Interviewer: The target is an RCK N-terminal domain-containing protein from Halodesulfurarchaeum: MGPDRGLEAALAAHDVTTTRIETPASAADLDAAEIDDASLFFITDGAEATLIPVAREQHPDLRIVWYATQAVPEFVTRQLDLGVDPRLADAAVLVEEQLQALES

The starting design is a 73-residue minibinder: SNYYEEYYDEENELRYTVEDGIVKDFEVLVPDNASPKELERKRRIYRLLMEFLKKNRGLKAFRRFIRENLKKQ

Where do they meet?

Designer: The binder's strands lie against target V72, T77 and R78. The loop after its third strand meets target D85, R87 and L88, and its first helix runs from there to target E97. All structures and outcomes here are a model's predictions, plausible but unmeasured.

Interviewer: I'm tempted to drop the first trial, Y4D+V30A. Would I miss a better binder?

Designer: No, it is predicted to bind about the same, so the starting design stays. Binder position 4 lets go of target T77 and R78, and position 30 stops packing against target D85, R87 and L88. New contacts, including a salt bridge from binder R43 to target D90, may compensate.

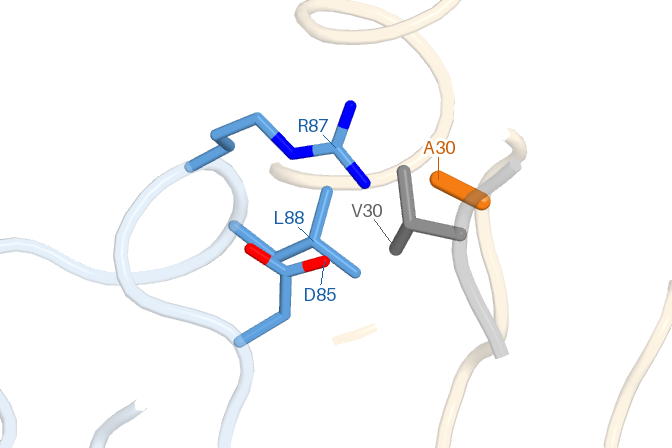
V30A beside target D85, R87 and L88, with the old side chain gray, the new one orange and target residues blue. Dashes in these pictures mark polar contacts in a single prediction; the text goes by what most predictions agree on, which may be fewer bonds.

Interviewer: Does A34P enhance binding?

Designer: No, modelled binding is essentially unaltered, and it isn't kept. The loop alanine has no steady contact, and proline only grazes target R87.

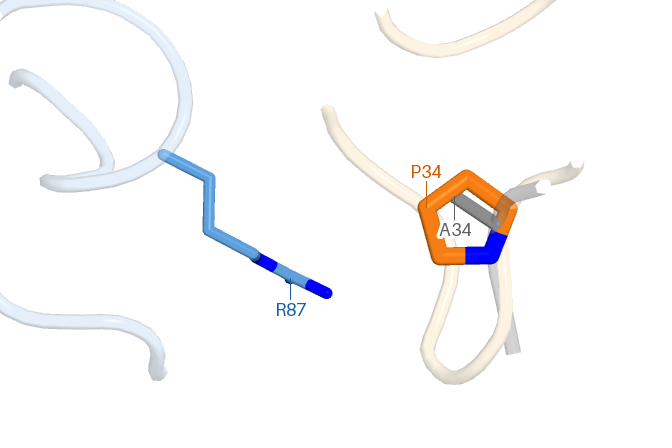
A34P beside target R87.

Interviewer: Should N2D+F26I go into affinity maturation?

Designer: It's optional; predicted binding seems unaffected, so neither carries forward. Binder D2, in a loop, just reaches target R78. On the third strand, F26 only brushes target L82 and G83, while isoleucine makes a backbone hydrogen bond with G83, to no evident benefit.

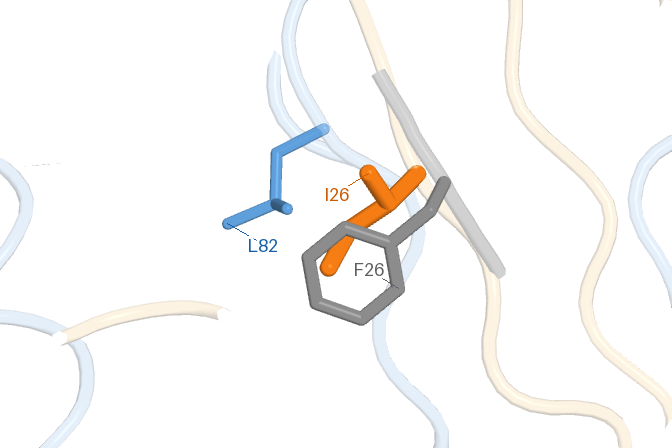
F26I beside target L82.

Interviewer: Is K42L a poorer binder than the best design so far?

Designer: No, it is computed to be equivalent, and is set aside. Lysine and leucine alike merely skim target L88 from the first helix, so the added hydrophobicity probably has little to bury against.

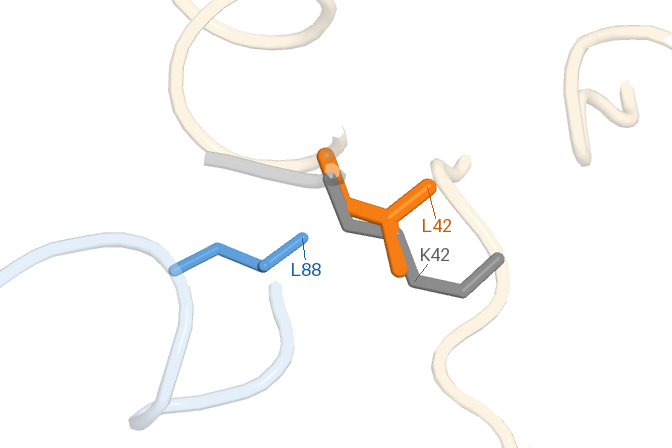
K42L beside target L88.

Interviewer: Would skipping V30A on its own mean missing a better binder?

Designer: No, expected binding is about the same, and valine stays. Alanine gives up the packing against target D85, R87 and L88 but keeps the hydrogen bond to R87, which needs only the binder's backbone.

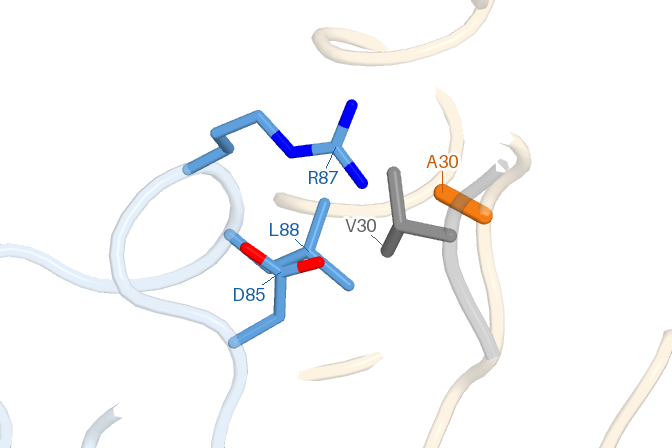
V30A beside target D85, R87 and L88.

Interviewer: Does V30W strengthen binding?

Designer: No, it reduces predicted binding and is left out. Valine fits against target D85, R87 and L88, whereas the tryptophan variant can't be placed reliably. The large ring may not fit there.

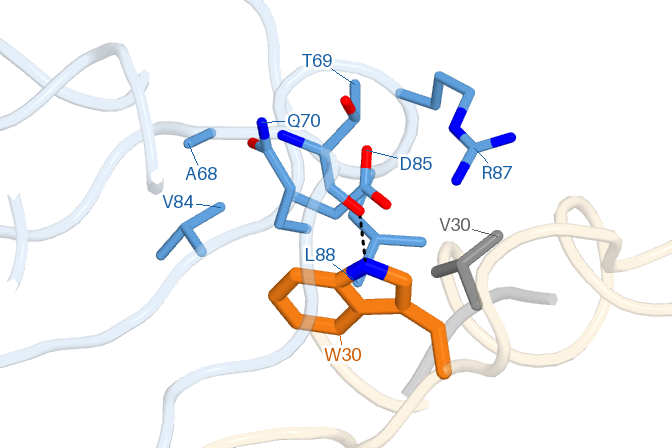
V30W among target residues including V84, D85, R87 and L88.

Interviewer: Does Y4F belong in the maturation round?

Designer: It's optional; modelled binding seems unchanged, so tyrosine remains. Removing the hydroxyl costs this first-strand residue its hydrogen bonds to target T77 and the R78 backbone, while the ring still rests against R78. Those bonds appear dispensable.

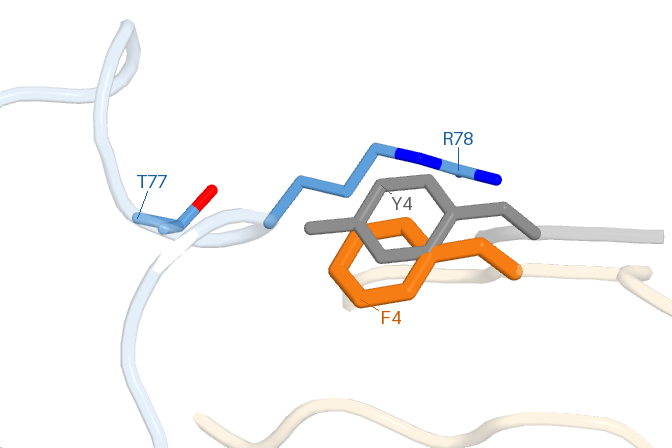
Y4F beside target T77 and R78.

Interviewer: Does Y4D alone make a poorer binder?

Designer: No, an equivalent one in the prediction, and we stay with the starting design. Aspartate holds neither target T77 nor R78, suggesting that even the ring contributes little.

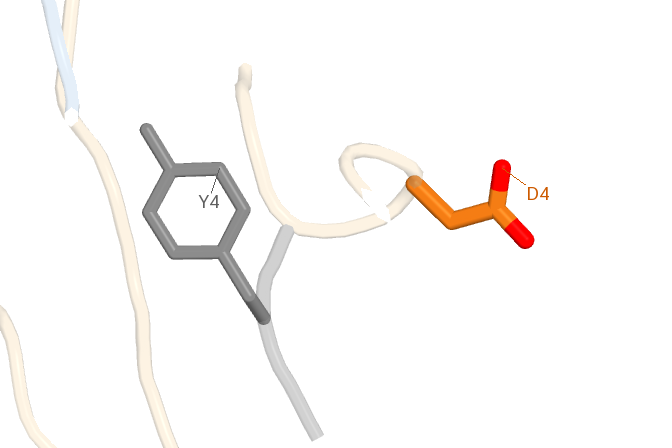
Y4D, with the old binder laid onto the new pose and no target residue close enough to draw.

Interviewer: If I drop L14F, do I miss a better binder?

Designer: Yes, keep it; it is predicted to bind better and becomes the best design so far. Neither residue at this second-strand position steadily touches the target. Elsewhere, binder F26 gains a backbone hydrogen bond with target G83, binder E27 settles against that glycine, and the binder's D32 backbone bonds to target R87. Phenylalanine may act indirectly, by adjusting how the binder's sheet sits.

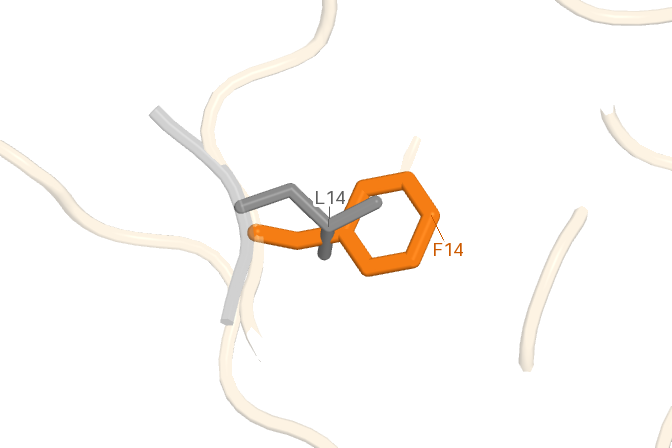
L14F, with no target residue close enough to draw.

Interviewer: Does adding R15Y enhance binding?

Designer: No, computed binding falls, so arginine stays. It lies against target T77 from the second strand, while tyrosine finds no lasting contact. Binder F26 and E27 also lose their hold on target G83, so the disturbance seems to spread to the third strand.

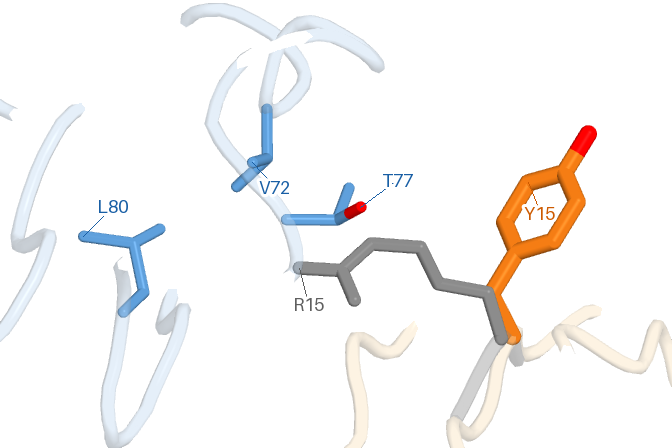
R15Y with target V72, T77 and L80.

Interviewer: Should F26Q go forward for maturation?

Designer: It's optional; predicted binding seems unaffected, and phenylalanine is retained. Glutamine preserves both the packing against target L82 and the backbone bond with G83, so an aromatic ring looks unnecessary.

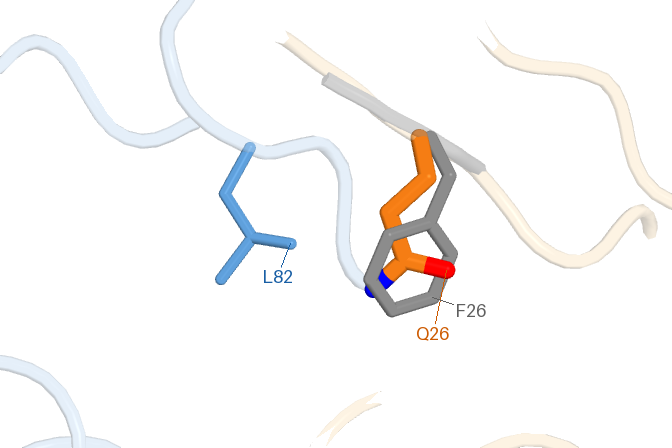
F26Q beside target L82.

Interviewer: Is F26L+R43W poorer than the best design so far?

Designer: Yes, it is predicted to be far poorer, and is discarded. Beforehand, binder F26 meets target L82 and G83, while R43, on the binder's first helix, bonds to the target's R87 backbone and leans on L88. The variant has no dependable placement. Tryptophan might crowd that site, but this trial can't separate the mutations.

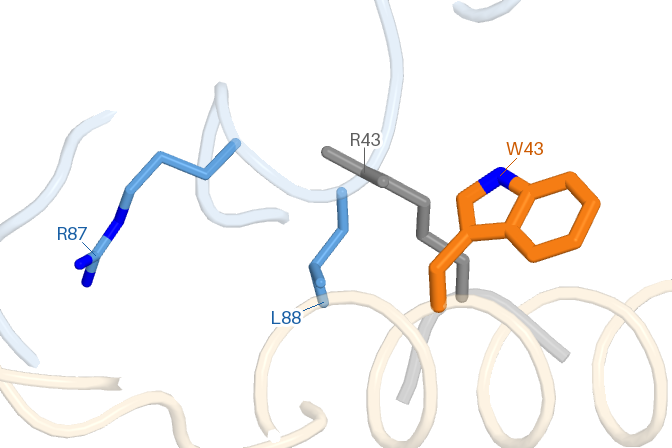
R43W beside target R87 and L88.

Interviewer: I'm tempted to drop N2M+K54I. Would that cost me a better binder?

Designer: Yes, keep it; modelled binding is far better, making this, with L14F, the best design so far. Binder position 2 loses a glancing contact with target R78. On the first helix, K54 hardly reaches target E97 and Q100, whereas isoleucine nestles against both. Polar side chains have carbon stretches that a hydrophobic neighbour can cover, which may explain the gain, though neither mutation is tested alone.

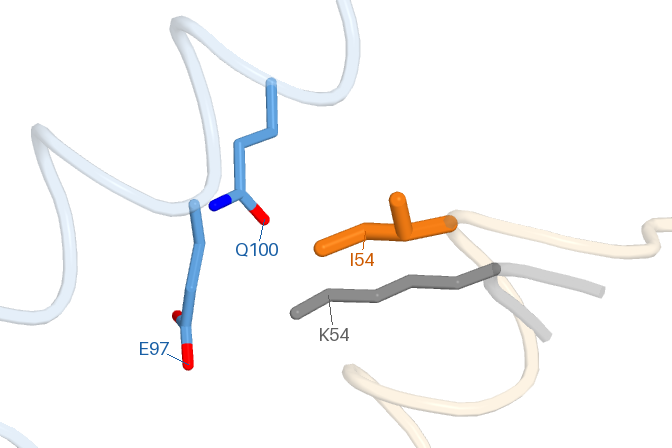
K54I beside target E97 and Q100.

Interviewer: Does V30A enhance binding in this background?

Designer: No, now it reduces predicted binding, so valine stays. Packing against target D85, R87 and L88 disappears again, and new contacts, including a salt bridge from binder R47 to target E97, don't make up for it. The contacts don't explain why the same loss is tolerated in the starting design.

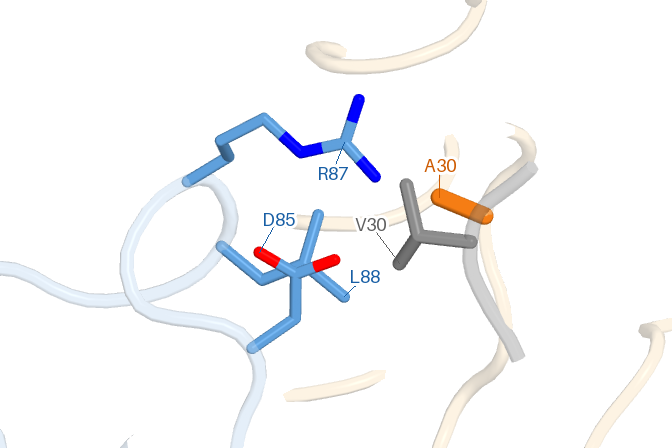
V30A beside target D85, R87 and L88.

Interviewer: Should F26V enter the maturation round?

Designer: No; it seems to undermine computed binding severely. Valine keeps the backbone bond with target G83 but loses the packing against L82. Since glutamine preserves both, reach probably matters. The neutral trial containing F26I starts from a design with little of that packing to lose.

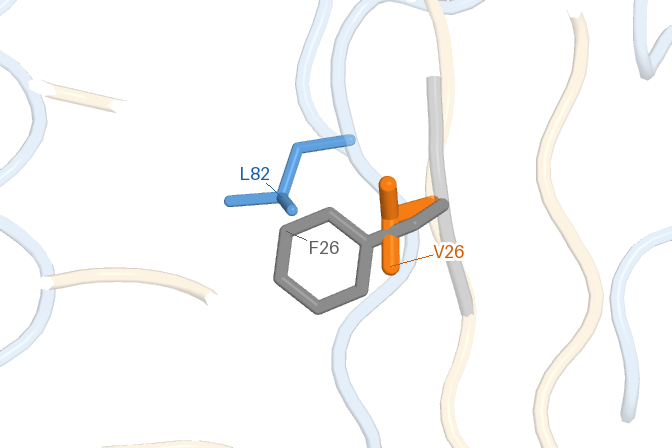
F26V beside target L82.

Interviewer: Is D25S a poorer binder?

Designer: No, it is predicted to be better, and becomes the best design so far. The third-strand aspartate lies against target L80 and D81 and bonds to the backbone of L82 and G83. Serine keeps only the contact with target D81. Removing a negative charge beside another plausibly outweighs the lost bonds.

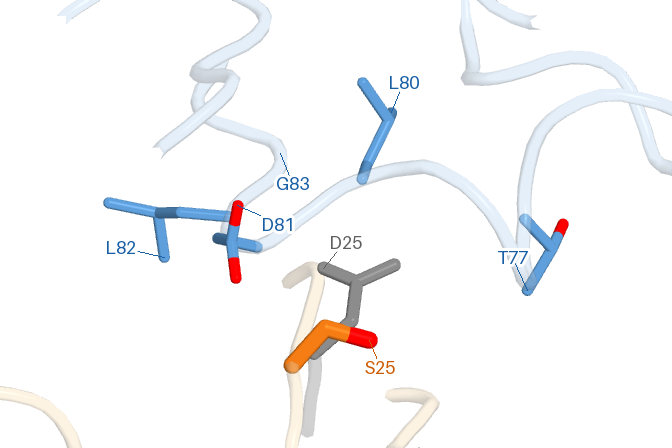
D25S with target T77, L80, D81, L82 and G83.

Interviewer: Would leaving out L39W+I54Q mean missing a better binder?

Designer: No, drop it; expected binding declines. In the first helix, L39 touches target R87, and tryptophan spreads onto D85 and L88 too, while the binder's P31 and D32 lose their backbone bonds to target R87. Glutamine trades isoleucine's contacts with target E97, Q100 and S104 for a bond to the E97 backbone. Either mutation could be responsible.

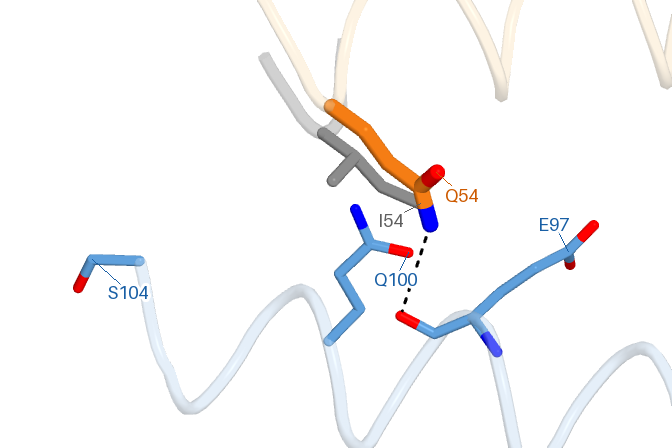
I54Q beside target E97, Q100 and S104.

Interviewer: Does K24Q+S25K improve binding?

Designer: No, predicted binding drops sharply, and neither is kept. On the third strand, position 24 loses a positive charge and still only grazes target D81. Lysine at 25 touches target T77 and L80 as well as D81. It may be too bulky there, but the contacts don't settle the cause.

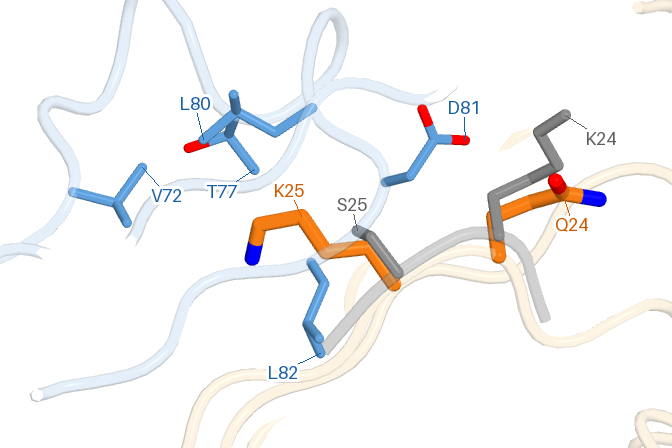
S25K and K24Q with target V72, T77, L80, D81 and L82.

Interviewer: Should D32E+K42I go into affinity maturation?

Designer: No; it seems to weaken modelled binding greatly. Loop position 32 keeps its backbone bond to target R87, and isoleucine presses on target L88, which lysine only skims. Binder Y46 gains contact with target L88 and loses A89. These modest shifts don't explain so large a decline.

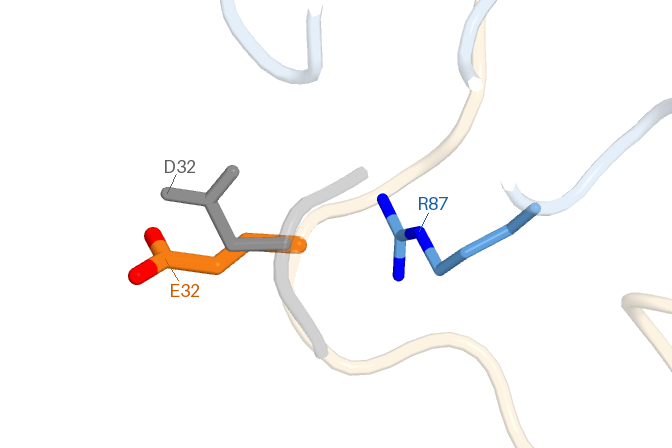
D32E beside target R87.

Interviewer: Which design comes out best overall?

Designer: The one carrying N2M+L14F+D25S+K54I, predicted to bind far better than the start: SMYYEEYYDEENEFRYTVEDGIVKSFEVLVPDNASPKELERKRRIYRLLMEFLIKNRGLKAFRRFIRENLKKQ

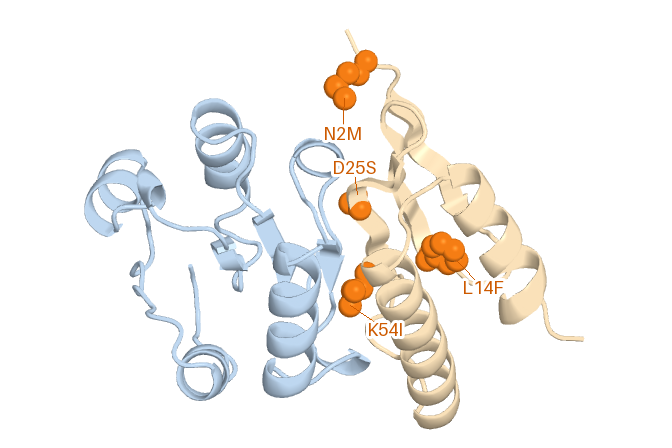
The final complex, with the target pale blue, the binder pale orange and side chains that differ from the start as orange spheres.

Interviewer: So what does this target want from a binder?

Designer: The predictions favor a strand that pairs with the target's G83 backbone. Binder position 26 should reach target L82, as phenylalanine and glutamine do, and a small, neutral serine suits position 25 beside target D81. Binder F14 seems to help indirectly, and arginine is preferred to tyrosine at 15, where it ends up in a salt bridge with target E74.

Around target R87 and L88, they favor a medium-sized hydrophobic valine at binder position 30, with backbone bonds from P31 and D32. The binder's helix retains L39 and R43 there, and brings Y46, M50 and a hydrophobic I54 against target E97, though support for I54 comes only from paired mutations. Binder position 4 looks tolerant.

The predictions argue against alanine or tryptophan at binder position 30, valine at 26 and aspartate at 25. They also disfavor the pairs that put tryptophan at 39 or 43, lysine at 25 or isoleucine at 42, even where the new side chain touches more of the target.